Client: My target is cellulose synthase from Shewanella: MNNGSQPMRYLEQQHCSKQWRLVIDSLSSVLATLEPAQKQLLMQRTGEEMARSLRLDVQPSLAALNKFLNDFWYELDWGYVDIGLKQDKLYLEHYHTPVPYGRCDSHAYVALSLLLEGFYSAVLEQQGGDATAKVMFMQSGNPMIFEYKNQEQA

The starting minibinder is: DELEDALFHVLLRNGSEIDRGVDREEFYEFVREVLGDEADDLRDDEEFDEAYEEYRNSSDKQAAFVKAARALAEILERRR

A model of the two together, with the target as the first chain:
Amino acid sequence: MNNGSQPMRYLEQQHCSKQWRLVIDSLSSVLATLEPAQKQLLMQRTGEEMARSLRLDVQPSLAALNKFLNDFWYELDWGYVDIGLKQDKLYLEHYHTPVPYGRCDSHAYVALSLLLEGFYSAVLEQQGGDATAKVMFMQSGNPMIFEYKNQEQA
Amino acid sequence: DELEDALFHVLLRNGSEIDRGVDREEFYEFVREVLGDEADDLRDDEEFDEAYEEYRNSSDKQAAFVKAARALAEILERRR
């Protein structure tokens, strides 16, 4: 019996719909059989296509960009993002991604981290970012932590 | 906040150039873009030279630029 459902636990359960859960679990299991570079390309390209679908105009401020993206994430039930300069670096922290059962070590978690790398890289490029700069997944957990970096340093 | 927005936009538009390393005059122009005309008061200051040298010698030049701009902004605020 789920008698101890607090509002927060209830909201966390609502962030991964049954339809999405089945799709992402199945897809990520198949992707795990691919070479890592193939999986990365497929998921990052998927994220890029999601960003193209936003038709996001150049936002006048970081607060406006955060609000626009979070209106979008709210409608999808995909959590929320906090984009900001932290410790002198541009970080993107994405809370409550739709990972089945909240497992940060699952195939679905890895696939979503790659998808969000592609999505946020494309978003920041649409905002005027250099084509050589990418958003890179840095730290697992909740939030997923990403950093905006120029690839030429790598 | 206005400083963070300015830094965000300068990094987006100029990040690769900042990251490759720029000379002192170019660095000053990017700082001026972030801080506005008040940066002119810092141009010949020792603190500005120190910020540029720290930037120039850094292995992570984007972060060093942000740190430098924030440090210089605090100096301007203290001088008011």

How does it sit?

Consultant: The structures and binding changes here are computed, not measured. On binder helix 1, F8 nestles among target leucines L62, L65, L90 and L124, with L7 and L12 making neighbouring contacts. Helix 5 lies against target D88 and K89.

Client: Would I regret ordering R20K/A63R as the first step?

Consultant: Not really; predicted binding is about the same. Binder R63 adds a hydrogen bond to the target's Q87 backbone, while position 20 loses its salt bridge to target E152. These may cancel. The starting design remains the parent sequence, the one each step builds on.

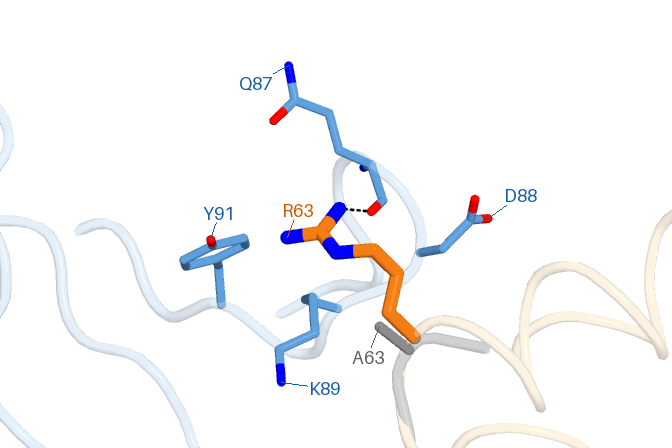
A63R, with the old side chain gray, the new one orange, and target Q87, D88 and K89 blue. These views use one predicted model apiece and draw its polar contacts as dashes; the discussion ignores those that don't recur across predictions.

Client: Relative to the parent sequence, is F8M/H9T/K67Y tighter or looser?

Consultant: Far looser, by prediction. Binder M8 lacks the ring's contacts with target L65 and L124, and Y67 leaves target D88. Either loss might outweigh T9's new hydrogen bond to the target's L62 backbone.

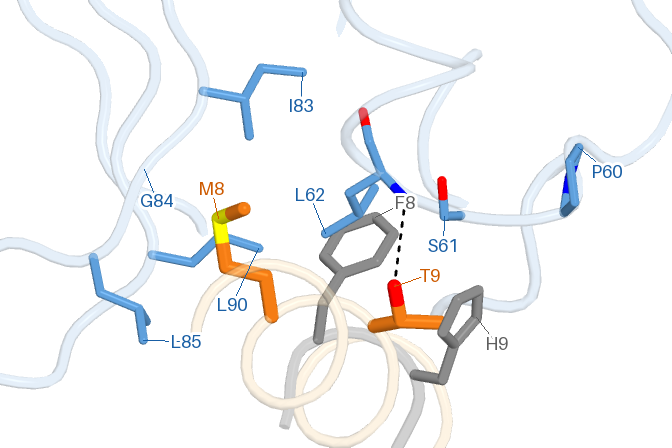
F8M/H9T beside target S61, L62, L85 and L90.

Client: Does Q62R/R70I tend to improve or spoil binding?

Consultant: It is predicted to spoil it badly. Binder position 62 stays peripheral, but isoleucine cannot replace R70's salt bridge to target D88 or its hydrogen bond to the target's L85 backbone. That is the likelier cost.

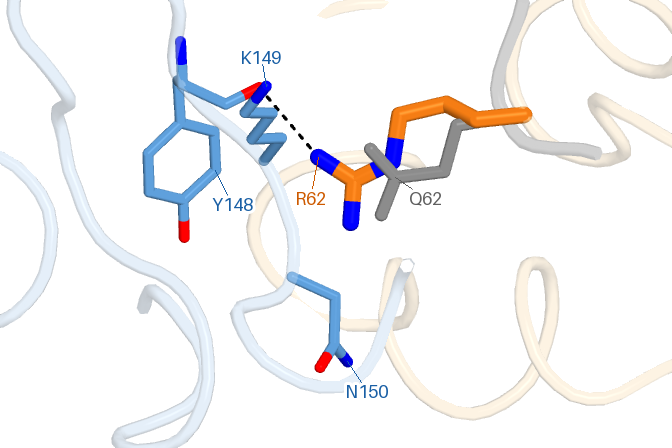
Q62R near target Y148, K149 and N150.

Client: How does E4K/F8L/A63E alter recognition?

Consultant: Modelled recognition worsens sharply, with no reliable placement to interpret. Shrinking binder F8 or bringing an acid near target D88 could hurt, but that is conjecture.

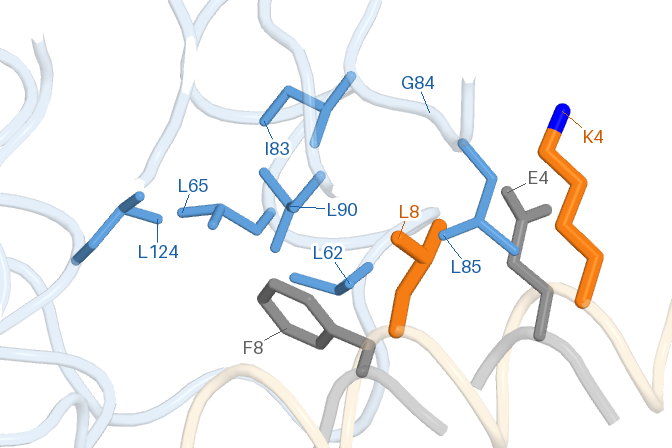
E4K/F8L with target L62, L65, L85 and L124.

Client: Consider D19S/K67R. Does it raise, lower or preserve binding?

Consultant: It raises predicted binding and becomes the parent sequence. Binder R67 forms a salt bridge with target D88, which lysine only rested against. S19 keeps contact with target N150 and adds E152, plausibly more comfortable there than an acid. Either swap could be responsible.

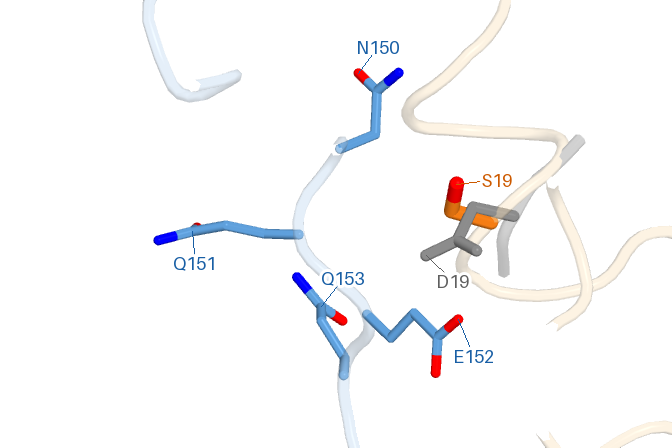
D19S beside target N150, Q151 and E152.

Client: Is F8H/R67F something I'd regret ordering?

Consultant: Probably; computed binding gets much worse, and the binder's position becomes uncertain. Histidine is presumably too polar for the target's leucines, and phenylalanine cannot form a salt bridge with target D88.

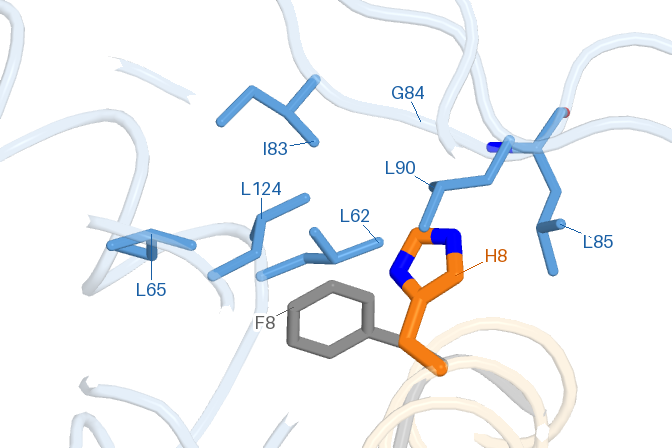
F8H, overlaid on the parent sequence's pose, among target L62, L65, L90 and L124.

Client: Is L11F/A63K a tighter or looser binder?

Consultant: Much looser, as modelled. Binder position 11 remains marginal, while position 63 shifts from target D88 to K89. Neighbouring lysines may repel, but the contacts hardly explain so large a drop.

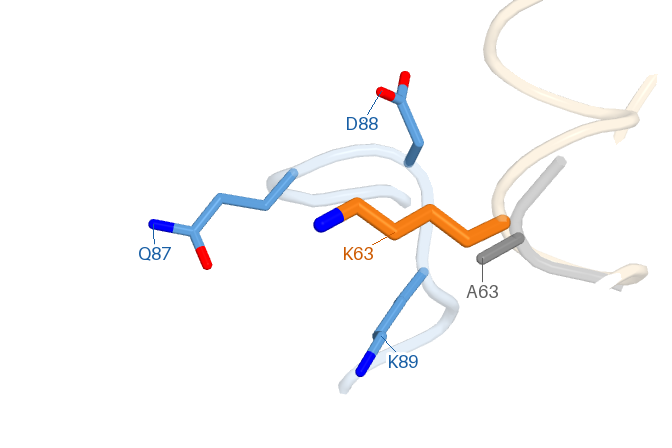
A63K beside target Q87, D88 and K89.

Client: Would E4L/F8H/L12K improve or spoil binding?

Consultant: It is expected to spoil it severely. No dependable arrangement emerges. Binder F8 and L12 both supply nonpolar contact, so making one polar and the other charged plausibly undermines helix 1's seat.

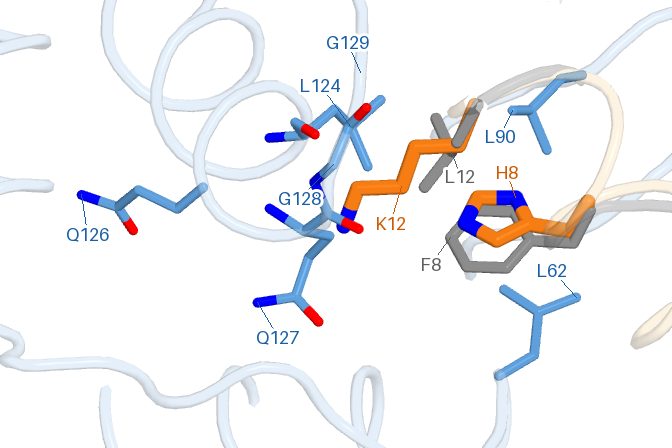
F8H/L12K, overlaid on the parent sequence's pose, near target L62, L90, L124 and Q127.

Client: What does H9F/R20T do to recognition?

Consultant: Predicted recognition is essentially unchanged, so the parent sequence stays. Binder F9 settles against target S61 and L62, where histidine only grazed the surface, while T20 gives up target Q153. Arginine at binder position 20 looks dispensable.

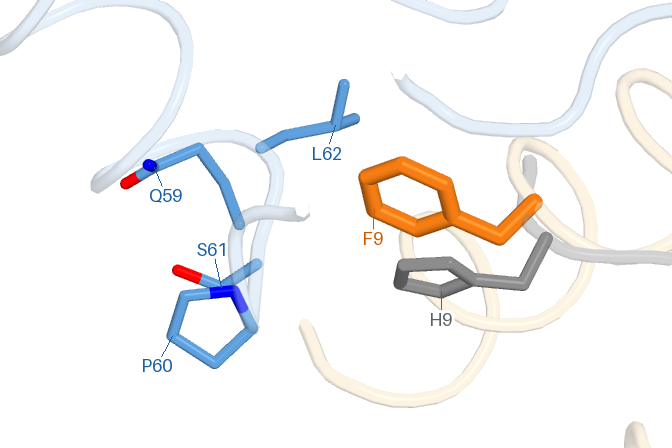
H9F beside target Q59, P60, S61 and L62.

Client: Take D5N/S19K/V66I. Does binding rise, fall or hold?

Consultant: It falls steeply in the prediction. Binder N5 and I66 keep their predecessors' contacts, and K19 adds a hydrogen bond to the target's N150 backbone. Elsewhere, binder Q62 loses its bond to target Y148, and S16 its packing with target D130, but no clear cause emerges.

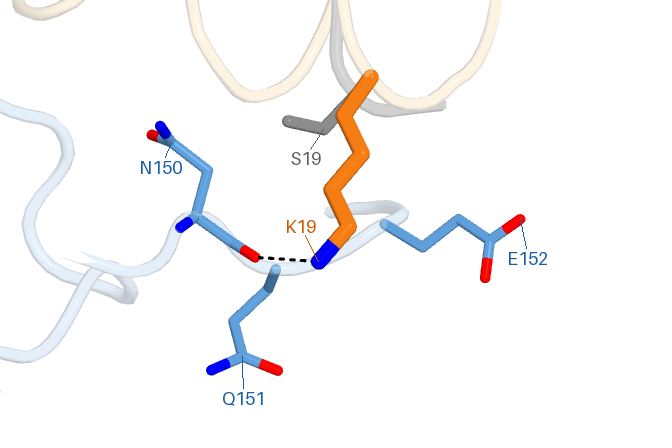
S19K beside target N150, Q151 and E152.

Client: Would I regret E4L/G15F?

Consultant: Probably; modelled binding gets worse. Binder L4 still meets target L62 and L85 but loses glutamate's hydrogen bond to the L85 backbone. F15 reaches target A133 and Y148 through N150, where glycine made little contact, yet its bulk may unsettle its neighbours: binder S16 and R20 both lose contacts.

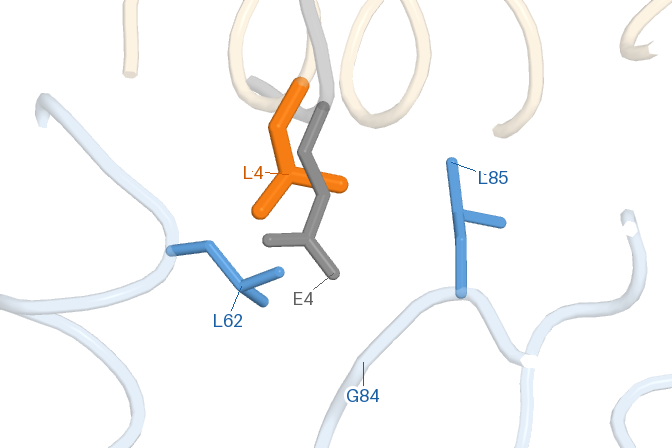
E4L beside target L62, G84 and L85.

Client: Is L11V/Q62V/A63Q tighter or looser than the parent sequence?

Consultant: Tighter, by prediction, and all three swaps carry forward. Binder Q63 keeps alanine's contact with target D88, reaches K89 and hydrogen-bonds to the Q87 backbone. V11 makes no lasting contact, and V62 surrenders hydrogen bonds to target Y148 and N150. Glutamine's reach may help, though this step cannot separate the three.

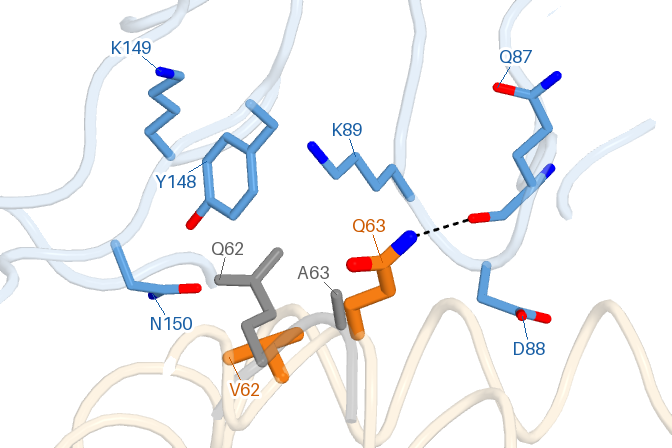
Q62V/A63Q with target Q87, D88, K89, Y148 and N150.

Client: Does E4L/F8M/S19D tend to help or harm binding?

Consultant: It harms computed binding greatly. Binder L4 gains contact with target L62 and L85, but of the leucines around the old ring, M8 retains only target L90. D19 also puts an acid near target E152. Lost packing and repulsion could both contribute.

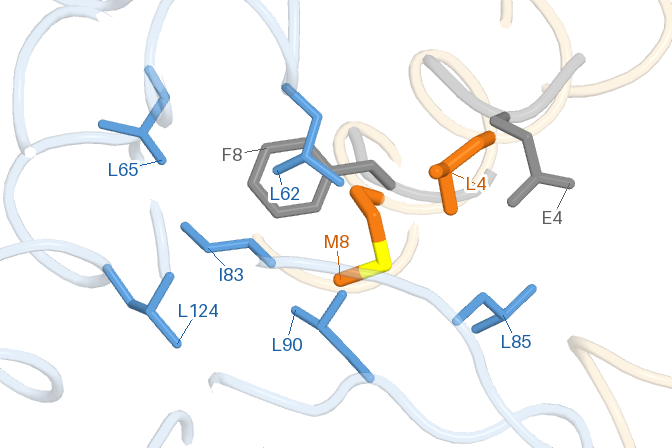
E4L/F8M among target L62, L65, L85, L90 and L124.

Client: How does G15H/Q63L change recognition?

Consultant: Predicted recognition worsens. Binder H15 adds hydrogen bonds to target Y148 and N150, while L63 stays against target D88 and K89 but loses the Q87 bond. That loss may matter, or binder position 15 may prefer to stay small.

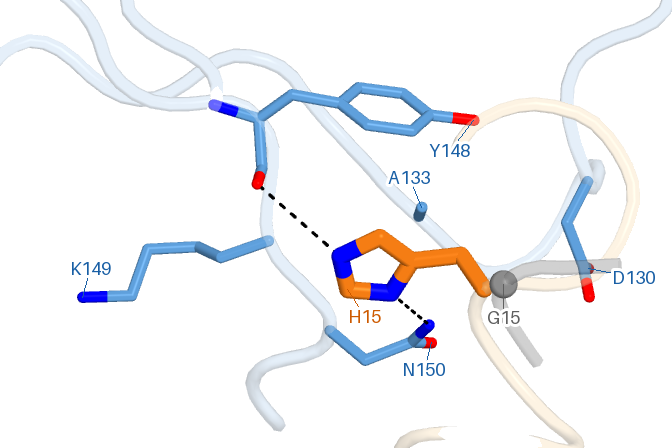
G15H beside target D130, A133, Y148 and N150.

Client: Consider L12M/S19T. Is binding raised, lowered or preserved?

Consultant: Lowered considerably, as modelled. Binder M12 keeps leucine's partners and adds a backbone hydrogen bond with target D130, while position 19 stays peripheral. Binder F8 loses target L124, hinting at a shifted helix, but the size of the drop is unexplained.

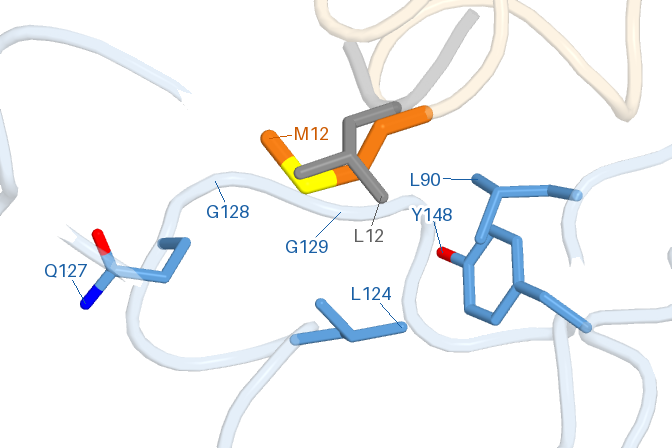
L12M beside target L124, Q127, G129 and Y148.

Client: Binding-wise, would I regret ordering E4Y/F8V?

Consultant: Probably; expected binding gets far worse. Binder Y4 gains contact with target L62 and a hydrogen bond to the L85 backbone. V8, however, touches only target L85, and is probably too short to fill the space the ring occupies.

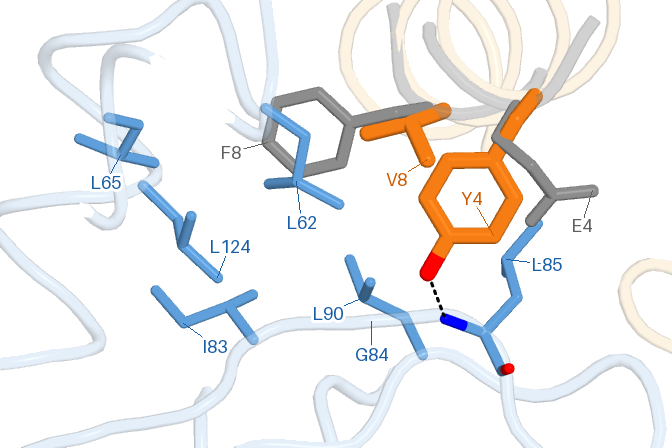
E4Y/F8V among target L62, L65, L85, L90 and L124.

Client: Which design comes out best overall?

Consultant: The one carrying L11V/D19S/Q62V/A63Q/K67R, predicted to bind far better than the start, with a confidently modelled interface: DELEDALFHVVLRNGSEISRGVDREEFYEFVREVLGDEADDLRDDEEFDEAYEEYRNSSDKVQAFVRAARALAEILERRR

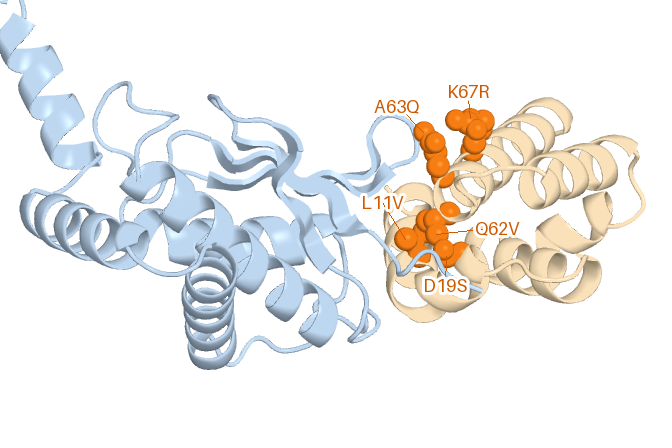
The final complex, with the target pale blue, the binder pale orange and side chains changed from the start as orange spheres.

Client: So what does this target want from a binder?

Consultant: The predictions favor a nonpolar anchor on helix 1: F8 among the target's leucines, L7 against target L85, and L12 by target L124 and Y148. Binder D5 and S16 flank it with hydrogen bonds. On helix 5, they favor long polar side chains: R67 and R70 pairing with target D88, and Q63 reaching the target's Q87 backbone. Nearby, binder D60 pairs with target K89.

They lean against replacing binder F8 or L12, removing either of those arginines, enlarging G15, or putting a charge at position 19, where serine fares best. Every step combines swaps, so these preferences are inferences, and extra contacts alone do not ensure better predicted binding.